# Nanobody mutations against a Bacteroidia thioredoxin domain-containing protein

The target, a thioredoxin domain-containing protein from Bacteroidia: MNLSLSELKGLQEKRESFYIYFSAPSCGVCEALSPKLRGMMQEQFPKLKAFYIDSSLQPEFAAQLGLYTNPGILVYLDGKEVLRRSRSIGVSQVEEEIRRTYELLFN

The starting nanobody, numbered sequentially along the chain: QVQLQESGGGLVQAGGSLRLSCAASGNTDNILFMGWYRQAPGKERELVAGINVIGNTRYADSVKGRFTISRDNAKNTVYLQMNSLKPEDTAVYYCAVYLFPTATSGIGEEYWGQGTQVTVSS

The predicted pose of the binder on its target:
């Protein structure tokens, strides 16, 4: 899956809500984390679009967003970046940190 | 930093009306949600009505059809029109503002007014 900076800017201008997960094939932590994160996001935050980016295939995109290590996550709500985590990502902590904002926006 | 100025509370007879106002000032660019909460003695604070950045409104079941929230975006002010007031609406009413979290903190800031008493007599 590819995402360009211009497409990202377009999503933000349309006030869309989504997350971007950054990983690489050589990252075992990324492989273990990915299904847990996807499951939680689908169950708890179904209105968020998901973008899964291989940062080894798009290193300039990741770097331009300030993500230099894997795994990485950016969460956007109403077009605003509301969460970023890298290297050490707790799925439950991500859920806790975006839940109120999501509920105030969509519920 | 956001400052809230509440007004409009008071004493009213059952069946009467009041209009609450809450003006937000300061760093208001990232307001996600503005709302009115109330707390009666011995009870937990509850959401009465709110309006989010998209313009969607929500109401407690006990006030639907009687209360209306509205917003003047130019003044960052919300209003609560309270009609057909009942003694059980008696409470301290608080304005609250919730901001979008910053990406680095992951925590949305919240700000509360000092509260205004609404008393509905029979």
């Amino acid at each position: 899956m590819n995402l360009s900076l211009s497409e990202l800017k377009g999503l933000q201008e349309k006030r869309e809500s989504f997350y971007i997960y950054f990983s690489a094939p050589s990252c075992g932590v990324c492989e273990a984390l990915s299904p847990k994160l996807r499951g939680m996001m689908q169950e708890q935050f179904p209105k968020l679009k998901a973008f899964y980016i291989d940062s080894s295939l798009q290193p300039e995109f990741a770097a331009q967003l300030g993500l230099y290590t894997n795994p990485g996550i950016l969460v956007y709500l109403d077009g605003k970046e509301v969460l970023r985590r890298s290297r050490s990502i707790g799925v439950s902590q991500v859920e806790e940190e975006i839940r109120r904002t999501y509920e105030l926006l969509f519920n | 930093q956001v400052q809230l100025q509440e007004s409009g509370g008071g004493l009213v007879q059952a069946g009467g009306s009041l209009r609450l106002s809450c003006a937000a000032s300061g760093n208001t660019d990232n307001i996600l949600f503005m709302g009115w909460y109330r707390q009666a003695p011995g009870k937990e604070r509850e959401l009465v009505a709110g309006i989010n950045v998209i313009g969607n409104t929500r109401y407690a079941d006990s006030v639907k059809g009687r209360f209306t929230i509205s917003r003047d975006n130019a003044k960052n002010t919300v209003y609560l029109q309270m009609n057909s007031l009942k003694p059980e609406d008696t409470a301290v009413y608080y304005c609250a503002v919730y901001l979008f979290p910053t990406a680095t903190s992951g925590i949305g800031e919240e700000y509360w007014g000092q509260g205004t008493q609404v008393t509905v007599s029979s």

All structures and outcomes here were computed, and none was confirmed by experiment.

## Across the three CDR loops

The first mutant, Ser105→Thr in CDR3, ranked about level with the starting design. Serine had only grazed the target's Arg85, and threonine found no steady partner. A salt bridge from the binder's Glu110 to target Arg100 also disappeared, at no apparent cost.

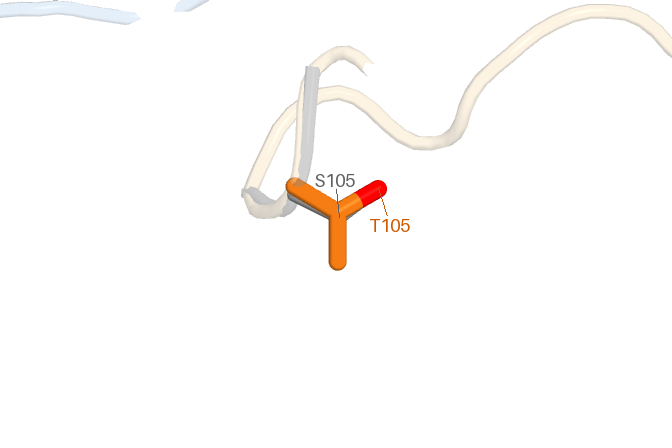
Ser105→Thr, with the old side chain in gray and the new one in orange; target residues, blue in these close-ups, are too distant to be drawn here. Only one of the repeated predictions is pictured each time, with dashes for its possible hydrogen bonds; the discussion ignores those that don't recur across predictions.

Asn52→Leu in CDR2 made predicted binding far weaker. The asparagine had hydrogen-bonded to the backbone of target Leu104 and Leu105, both in a helix. Leucine is similar in size but its side chain cannot form such bonds, which may be why the mutant could not be placed reliably on the target.

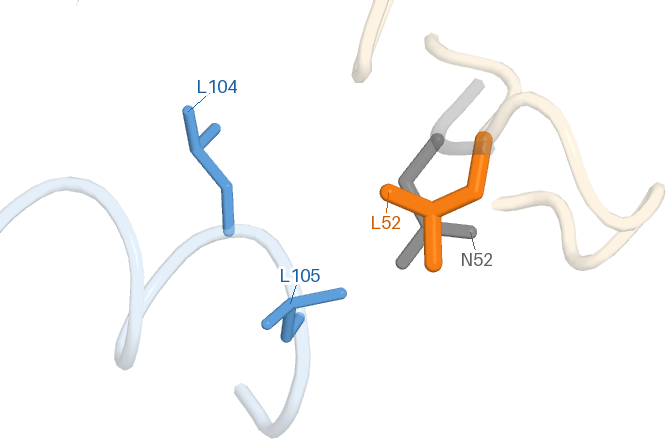
Asn52→Leu beside target Leu104 and Leu105.

With Asn30→Asp/Ala103→Phe/Glu110→Gln, predicted affinity decreased. In CDR1, Asp30 turned a hydrogen bond with target Lys80 into a salt bridge, while in CDR3, Gln110 reduced the salt bridge with target Arg100 to a hydrogen bond. Phe103, also in CDR3, lay against the target's strand at Glu81, Leu83 and Arg84, but lacked alanine's backbone-to-backbone hydrogen bond with Arg84. The cost could not be assigned to any one mutation.

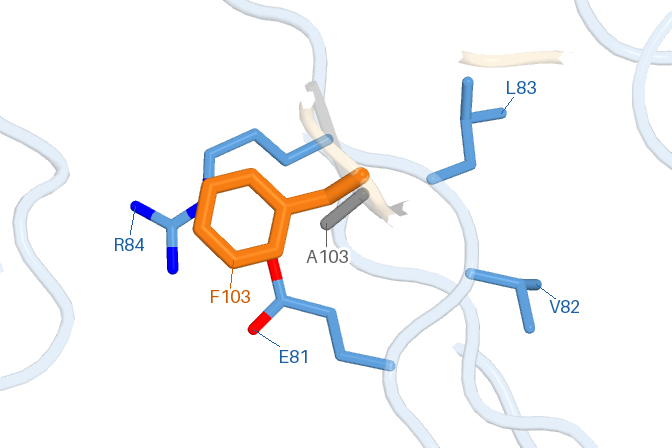
Ala103→Phe with target Glu81, Val82, Leu83 and Arg84.

Thr104→Glu in CDR3 increased predicted affinity. Threonine had merely brushed target Arg85, whereas Glu104 hydrogen-bonded to it through its own backbone, and the binder's Ala103 gained packing against target Val82 and Leu83. The loop seemed to settle more closely onto the strand, perhaps helped by a negative charge near the target's arginines. This mutant became the current lead.

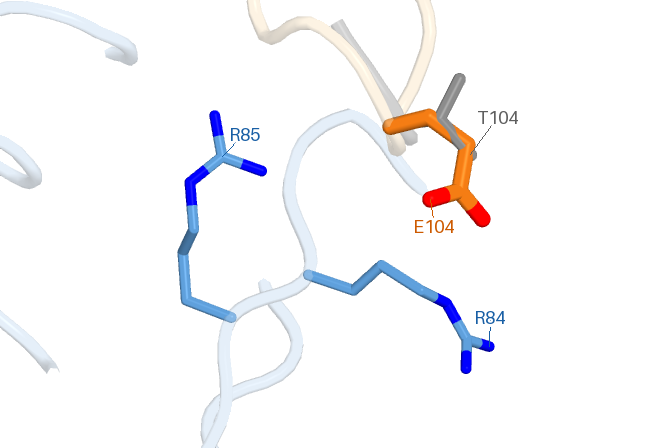
Thr104→Glu near target Arg84 and Arg85.

Arg58→Gln in CDR2 ranked lower than the current lead. Arginine had hydrogen-bonded to the backbone of target Glu103, Leu104 and Asn107, and rested against the last two. Glutamine kept only a faint touch on Asn107. It probably lacked the reach and the positive charge that suit the exposed carbonyls at the end of a helix.

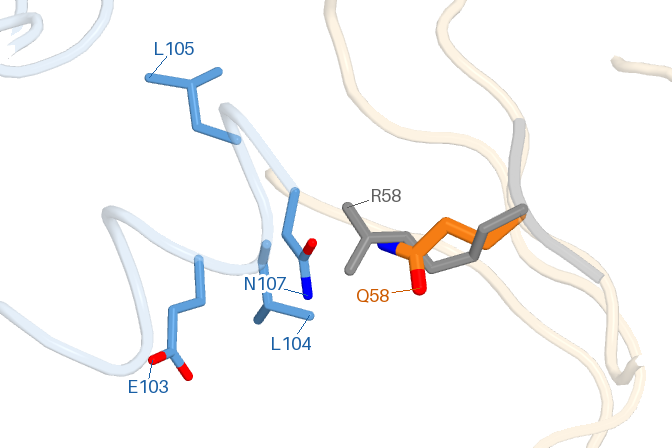
Arg58→Gln with target Glu103, Leu104, Leu105 and Asn107.

## The target's strand and its surroundings

Predicted binding was weaker for Ala103→Met. Alanine had nestled against target Glu81, Val82 and Leu83 while pairing its backbone with Arg84. Methionine only skimmed Glu81 and Arg84, and the binder's Glu104 lost its bond to target Arg85. A long side chain apparently held the loop away from the strand.

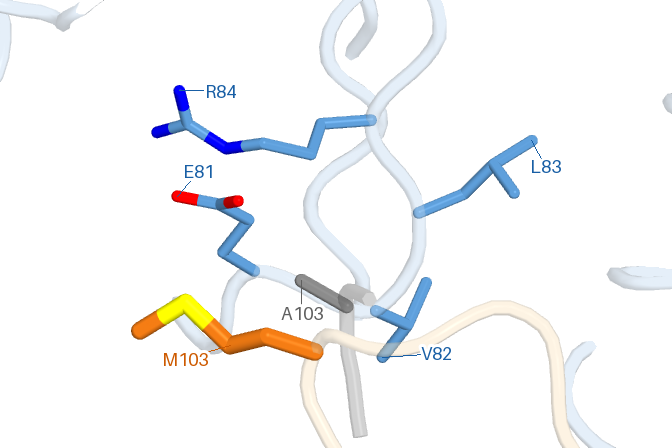
Ala103→Met alongside target Glu81, Val82, Leu83 and Arg84.

Ala103→Ser left predicted affinity essentially unchanged. Serine preserved alanine's packing and backbone bond and added a hydrogen bond to target Glu81, although the binder's Arg58 slipped off target Asn107. A small residue seemed to fit here, with no net reward for the hydroxyl, and the current lead kept alanine.

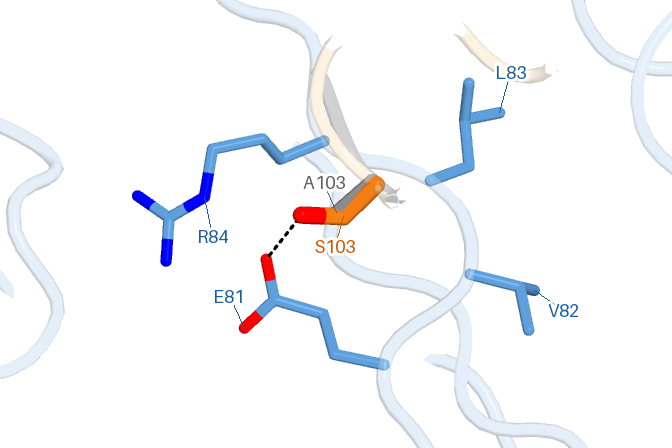
Ala103→Ser alongside target Glu81, Val82, Leu83 and Arg84.

Asn30→Gln in CDR1 ranked about the same as the current lead. The longer amide traded a hydrogen bond with target Lys80 for a glancing contact, and the binder's Arg58 again stopped leaning on target Asn107. Neither interaction appeared to matter much.

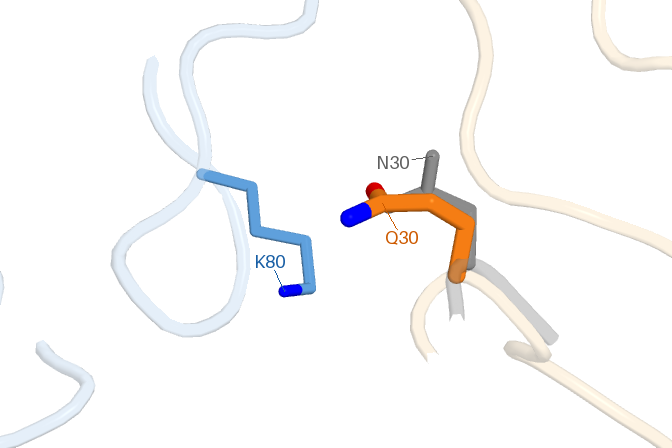
Asn30→Gln near target Lys80.

Pro101→Val in CDR3 sharply decreased predicted affinity. Like proline, valine sat against target Val82 and Thr101, and it even added a backbone hydrogen bond to Thr101. Further along the loop, however, the binder's Ala103 switched its backbone pairing from target Arg84 to Val82, and Glu104 let go of target Arg85. Proline's rigid ring had probably kept the loop in register with the strand.

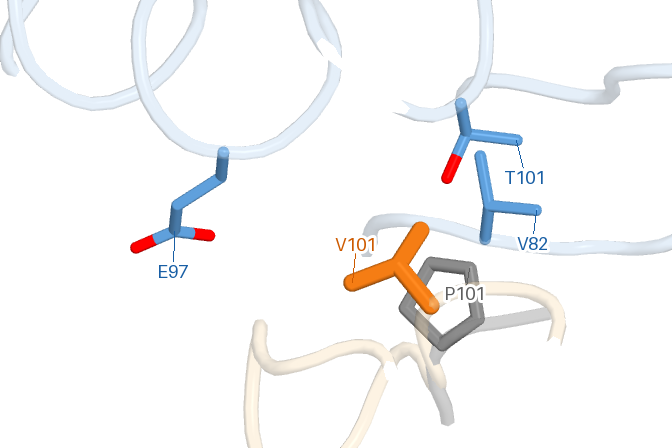
Pro101→Val with target Val82, Glu97 and Thr101.

Arg58→Gly/Tyr98→Ser/Ala103→Asp ranked far lower, and yielded no dependable model of the complex. Glycine removed the CDR2 side chain that had bonded to the end of the target's helix, and serine removed a CDR3 ring that had covered target Arg100 and Leu104. Aspartate put a negative charge where alanine had met target Glu81. Any of these could have contributed.

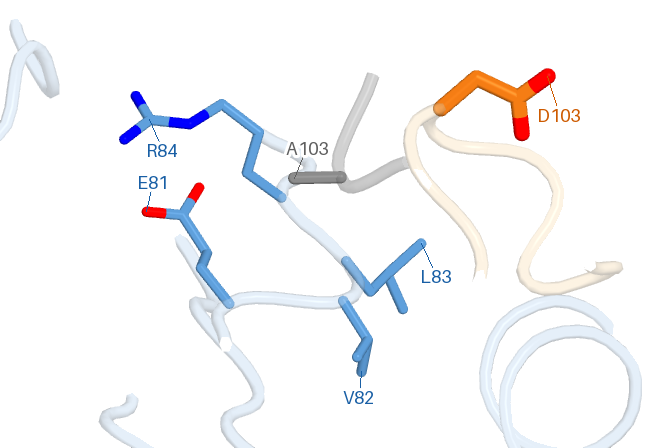
Ala103→Asp laid onto the earlier design's pose, with target Glu81, Val82, Leu83 and Arg84.

For Gly106→Phe in CDR3, predicted binding was weaker. Glycine had hovered near target Val82, Leu83, Arg85 and Glu97, and the new ring packed against the last three. In exchange, the binder's Ala103 lost its packing with target Val82 and Leu83, and Glu104 lost its bond to Arg85. Filling this space seemed to displace more useful contacts.

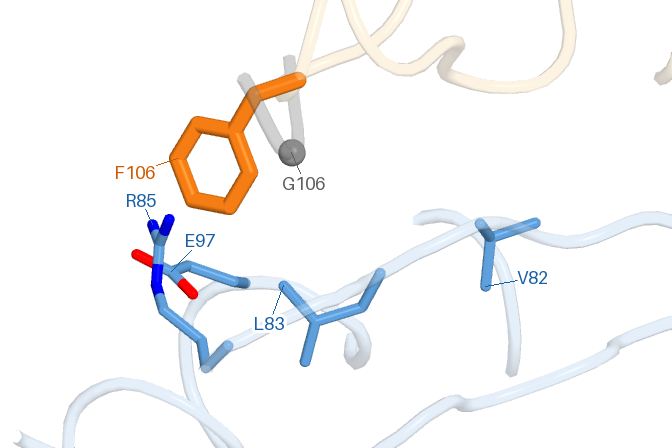
Gly106→Phe among target Val82, Leu83, Arg85 and Glu97.

## Where CDR1 and CDR2 meet the helix

Phe33→His in CDR1 decreased predicted affinity. Both rings lay against target Leu104, but with histidine present the binder's Arg58 lost its packing on that leucine and its bonds to the backbone of target Glu103 and Leu104. The larger, nonpolar phenylalanine may have both suited the leucine and helped position Arg58.

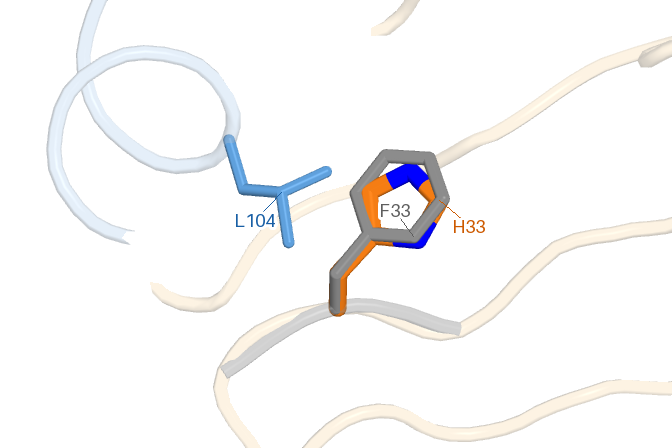
Phe33→His against target Leu104.

Asn52→Phe fell far below the current lead in the ranking. As with leucine at this CDR2 position, no trustworthy binding mode emerged. Neither hydrophobic side chain could replace the amide's hydrogen bonds to the backbone of target Leu104 and Leu105, which suggested that the site needed a polar partner despite those greasy neighbors.

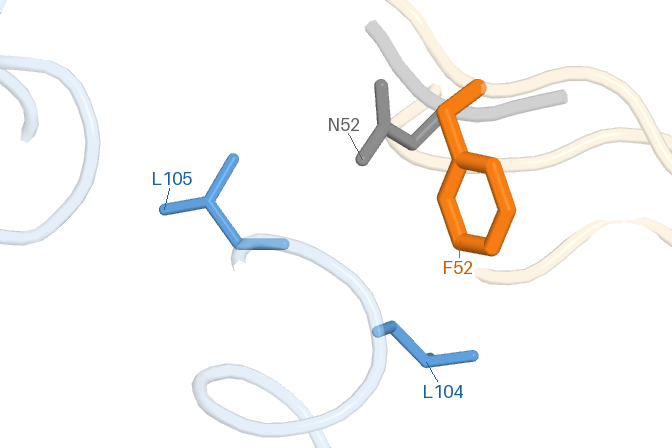
Asn52→Phe beside target Leu104 and Leu105.

Predicted binding was much weaker with Val53→Asp, next door in CDR2. Valine had made only light contact with target Arg15, Asp78 and Leu105. Aspartate gained a salt bridge and a backbone hydrogen bond with Arg15, but it also sat close to the negative Asp78, and the binder's Ala103 lost its packing with target Val82. Repulsion and the cost of shedding water may have outweighed the new bonds.

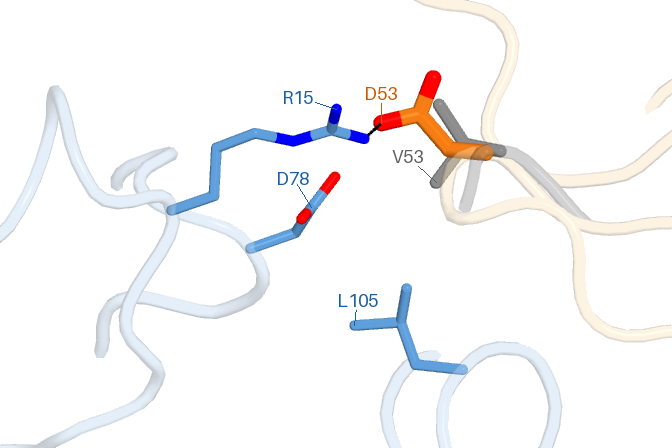
Val53→Asp with target Arg15, Asp78 and Leu105.

## CDR3 and the flanking contacts

Phe100→Ile in CDR3 brought a large decrease in predicted affinity. The ring had spanned target Asp78, Lys80 and Thr101. Isoleucine kept the last two and met Leu77 and Val82 in place of Asp78. Elsewhere, the binder's Arg58 stopped packing against target Leu104, and Ala103 against target Val82 and Leu83. The branched side chain probably seated the whole nanobody less well than the flat ring.

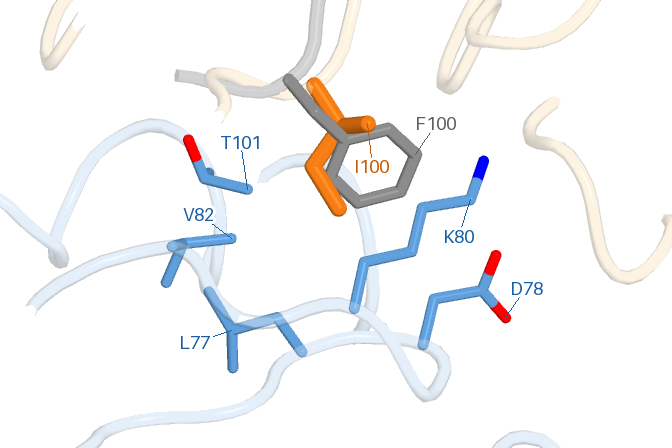
Phe100→Ile among target Leu77, Asp78, Lys80, Val82 and Thr101.

Gly106→Trp ranked lower than the current lead. For all its size, tryptophan only brushed target Leu83 and Glu97, which glycine had already approached. The binder's Ala103 lost both its packing with target Val82 and Leu83 and its backbone bond with Arg84. As with phenylalanine, added bulk or the loss of glycine's flexibility seemed to disturb the loop.

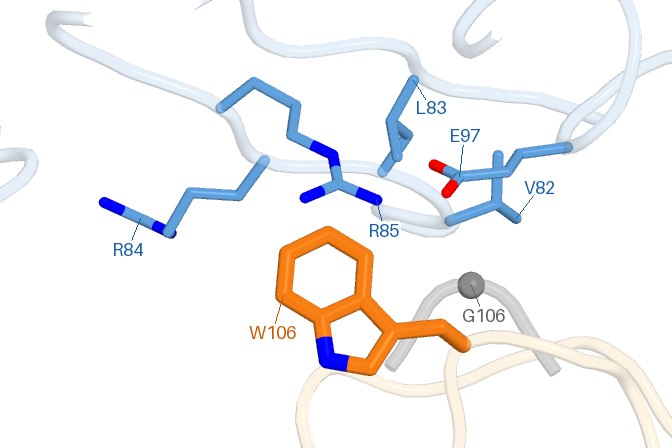
Gly106→Trp among target Val82, Leu83, Arg84, Arg85 and Glu97.

Ala103→Pro made predicted binding stronger. Proline retained the backbone bond with target Arg84 and the packing against Glu81 and Leu83, while exchanging contact with Val82 for contact with Arg84. That modest shift did not explain the gain, but a compact ring may have stiffened the loop in its bound shape without the crowding of a long side chain. The current lead now carried both Pro103 and Glu104.

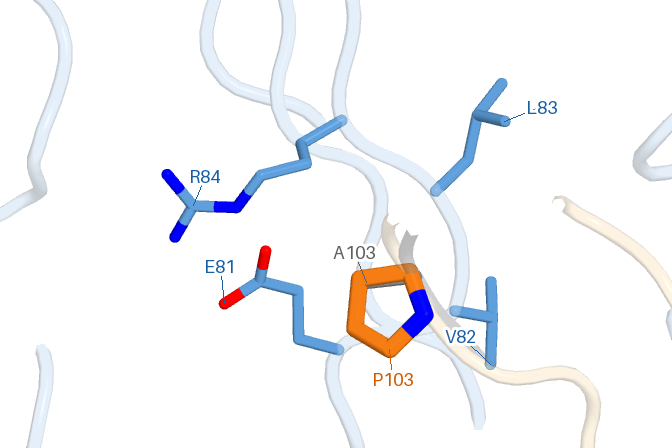
Ala103→Pro alongside target Glu81, Val82, Leu83 and Arg84.

Asn52→Ile/Pro101→Ile/Pro103→Phe ranked far lower, with no convincing placement on the target. It removed the CDR2 amide that had bonded to the helix backbone, along with the CDR3 prolines that had rested on target Val82 and Thr101 and on Glu81, Leu83 and Arg84. The result agreed with earlier losses at these positions, though the individual effects could not be separated.

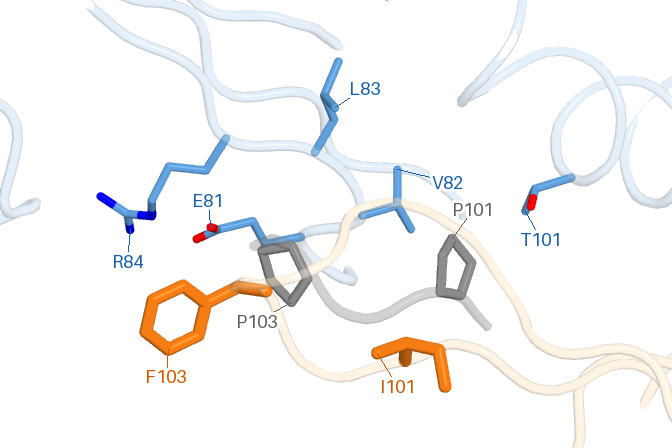
Pro103→Phe and Pro101→Ile with target Glu81, Val82, Leu83, Arg84 and Thr101.

Predicted affinity increased with Ile54→Arg/Tyr98→Ile/Thr102→Asn. In CDR2, Arg54 kept isoleucine's contact with target Leu105 and reached Asp78 to pack and form a salt bridge, despite the like charge of target Arg15 nearby. In CDR3, Ile98 held on to target Leu104 but gave up tyrosine's contact with Arg100, and Asn102 grazed target Val82 just as threonine had.

The loop also adjusted: the binder's Pro103 traded packing on target Arg84 for Val82 and gained a backbone bond to Arg85, while Glu104 came to rest against Arg84. The new salt bridge was a plausible contributor, but none of these mutations was tested alone. All three were carried forward.

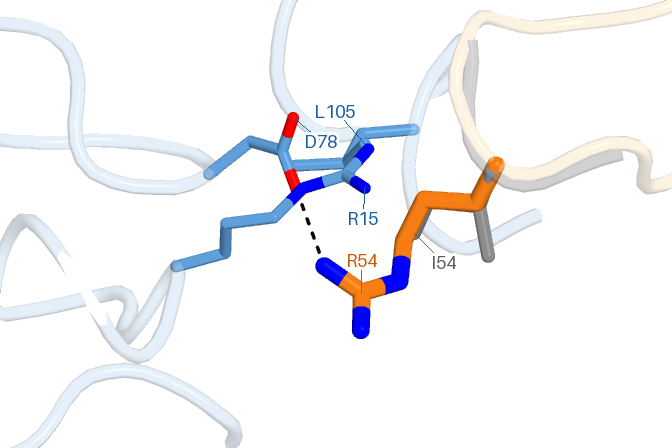
Ile54→Arg with target Arg15, Asp78 and Leu105.

## What this target wants from a binder

That mutant was the best overall. Carrying Ile54→Arg/Tyr98→Ile/Thr102→Asn/Ala103→Pro/Thr104→Glu, it ranked far higher than the starting nanobody and had a confidently predicted interface.

Its sequence: QVQLQESGGGLVQAGGSLRLSCAASGNTDNILFMGWYRQAPGKERELVAGINVRGNTRYADSVKGRFTISRDNAKNTVYLQMNSLKPEDTAVYYCAVILFPNPESGIGEEYWGQGTQVTVSS

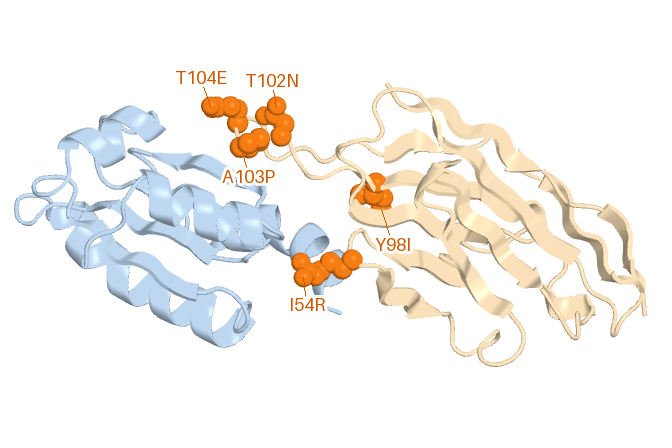
The whole final complex, with the target in pale blue, the binder in pale orange and the side chains that differ from the start as orange spheres.

On the target's helix, the predictions favored nonpolar cover for the side chains and polar partners for the backbone. The binder's Leu32, Phe33 and Ile98 gathered around target Leu104, with Leu32 also reaching Thr101 and Leu105. The amide of binder Asn52 and the long, positive Arg58 supplied the hydrogen bonds to the helix end. Hydrophobic residues at 52, glutamine at 58 and histidine at 33 were all disfavored.

Along the target's strand, the predictions favored a CDR3 shaped for close backbone contact: an aromatic ring at binder position 100, proline at 101, a compact residue at 103 (ideally proline), glutamate at 104 and glycine at 106. Bulky side chains at 103 or 106 were best avoided, as was any change that pulled the loop's backbone away from target Arg84 and Arg85.

Around the rim, the best-ranked design paired binder Arg54 with target Asp78, binder Glu104 with target Arg84, and binder Glu110 with target Arg100. Binder positions 30 and 105 tolerated conservative swaps, but aspartate at 53, close to target Asp78, was strongly disfavored. Throughout, the predictions rewarded new contacts only when the existing hold on the helix and strand survived.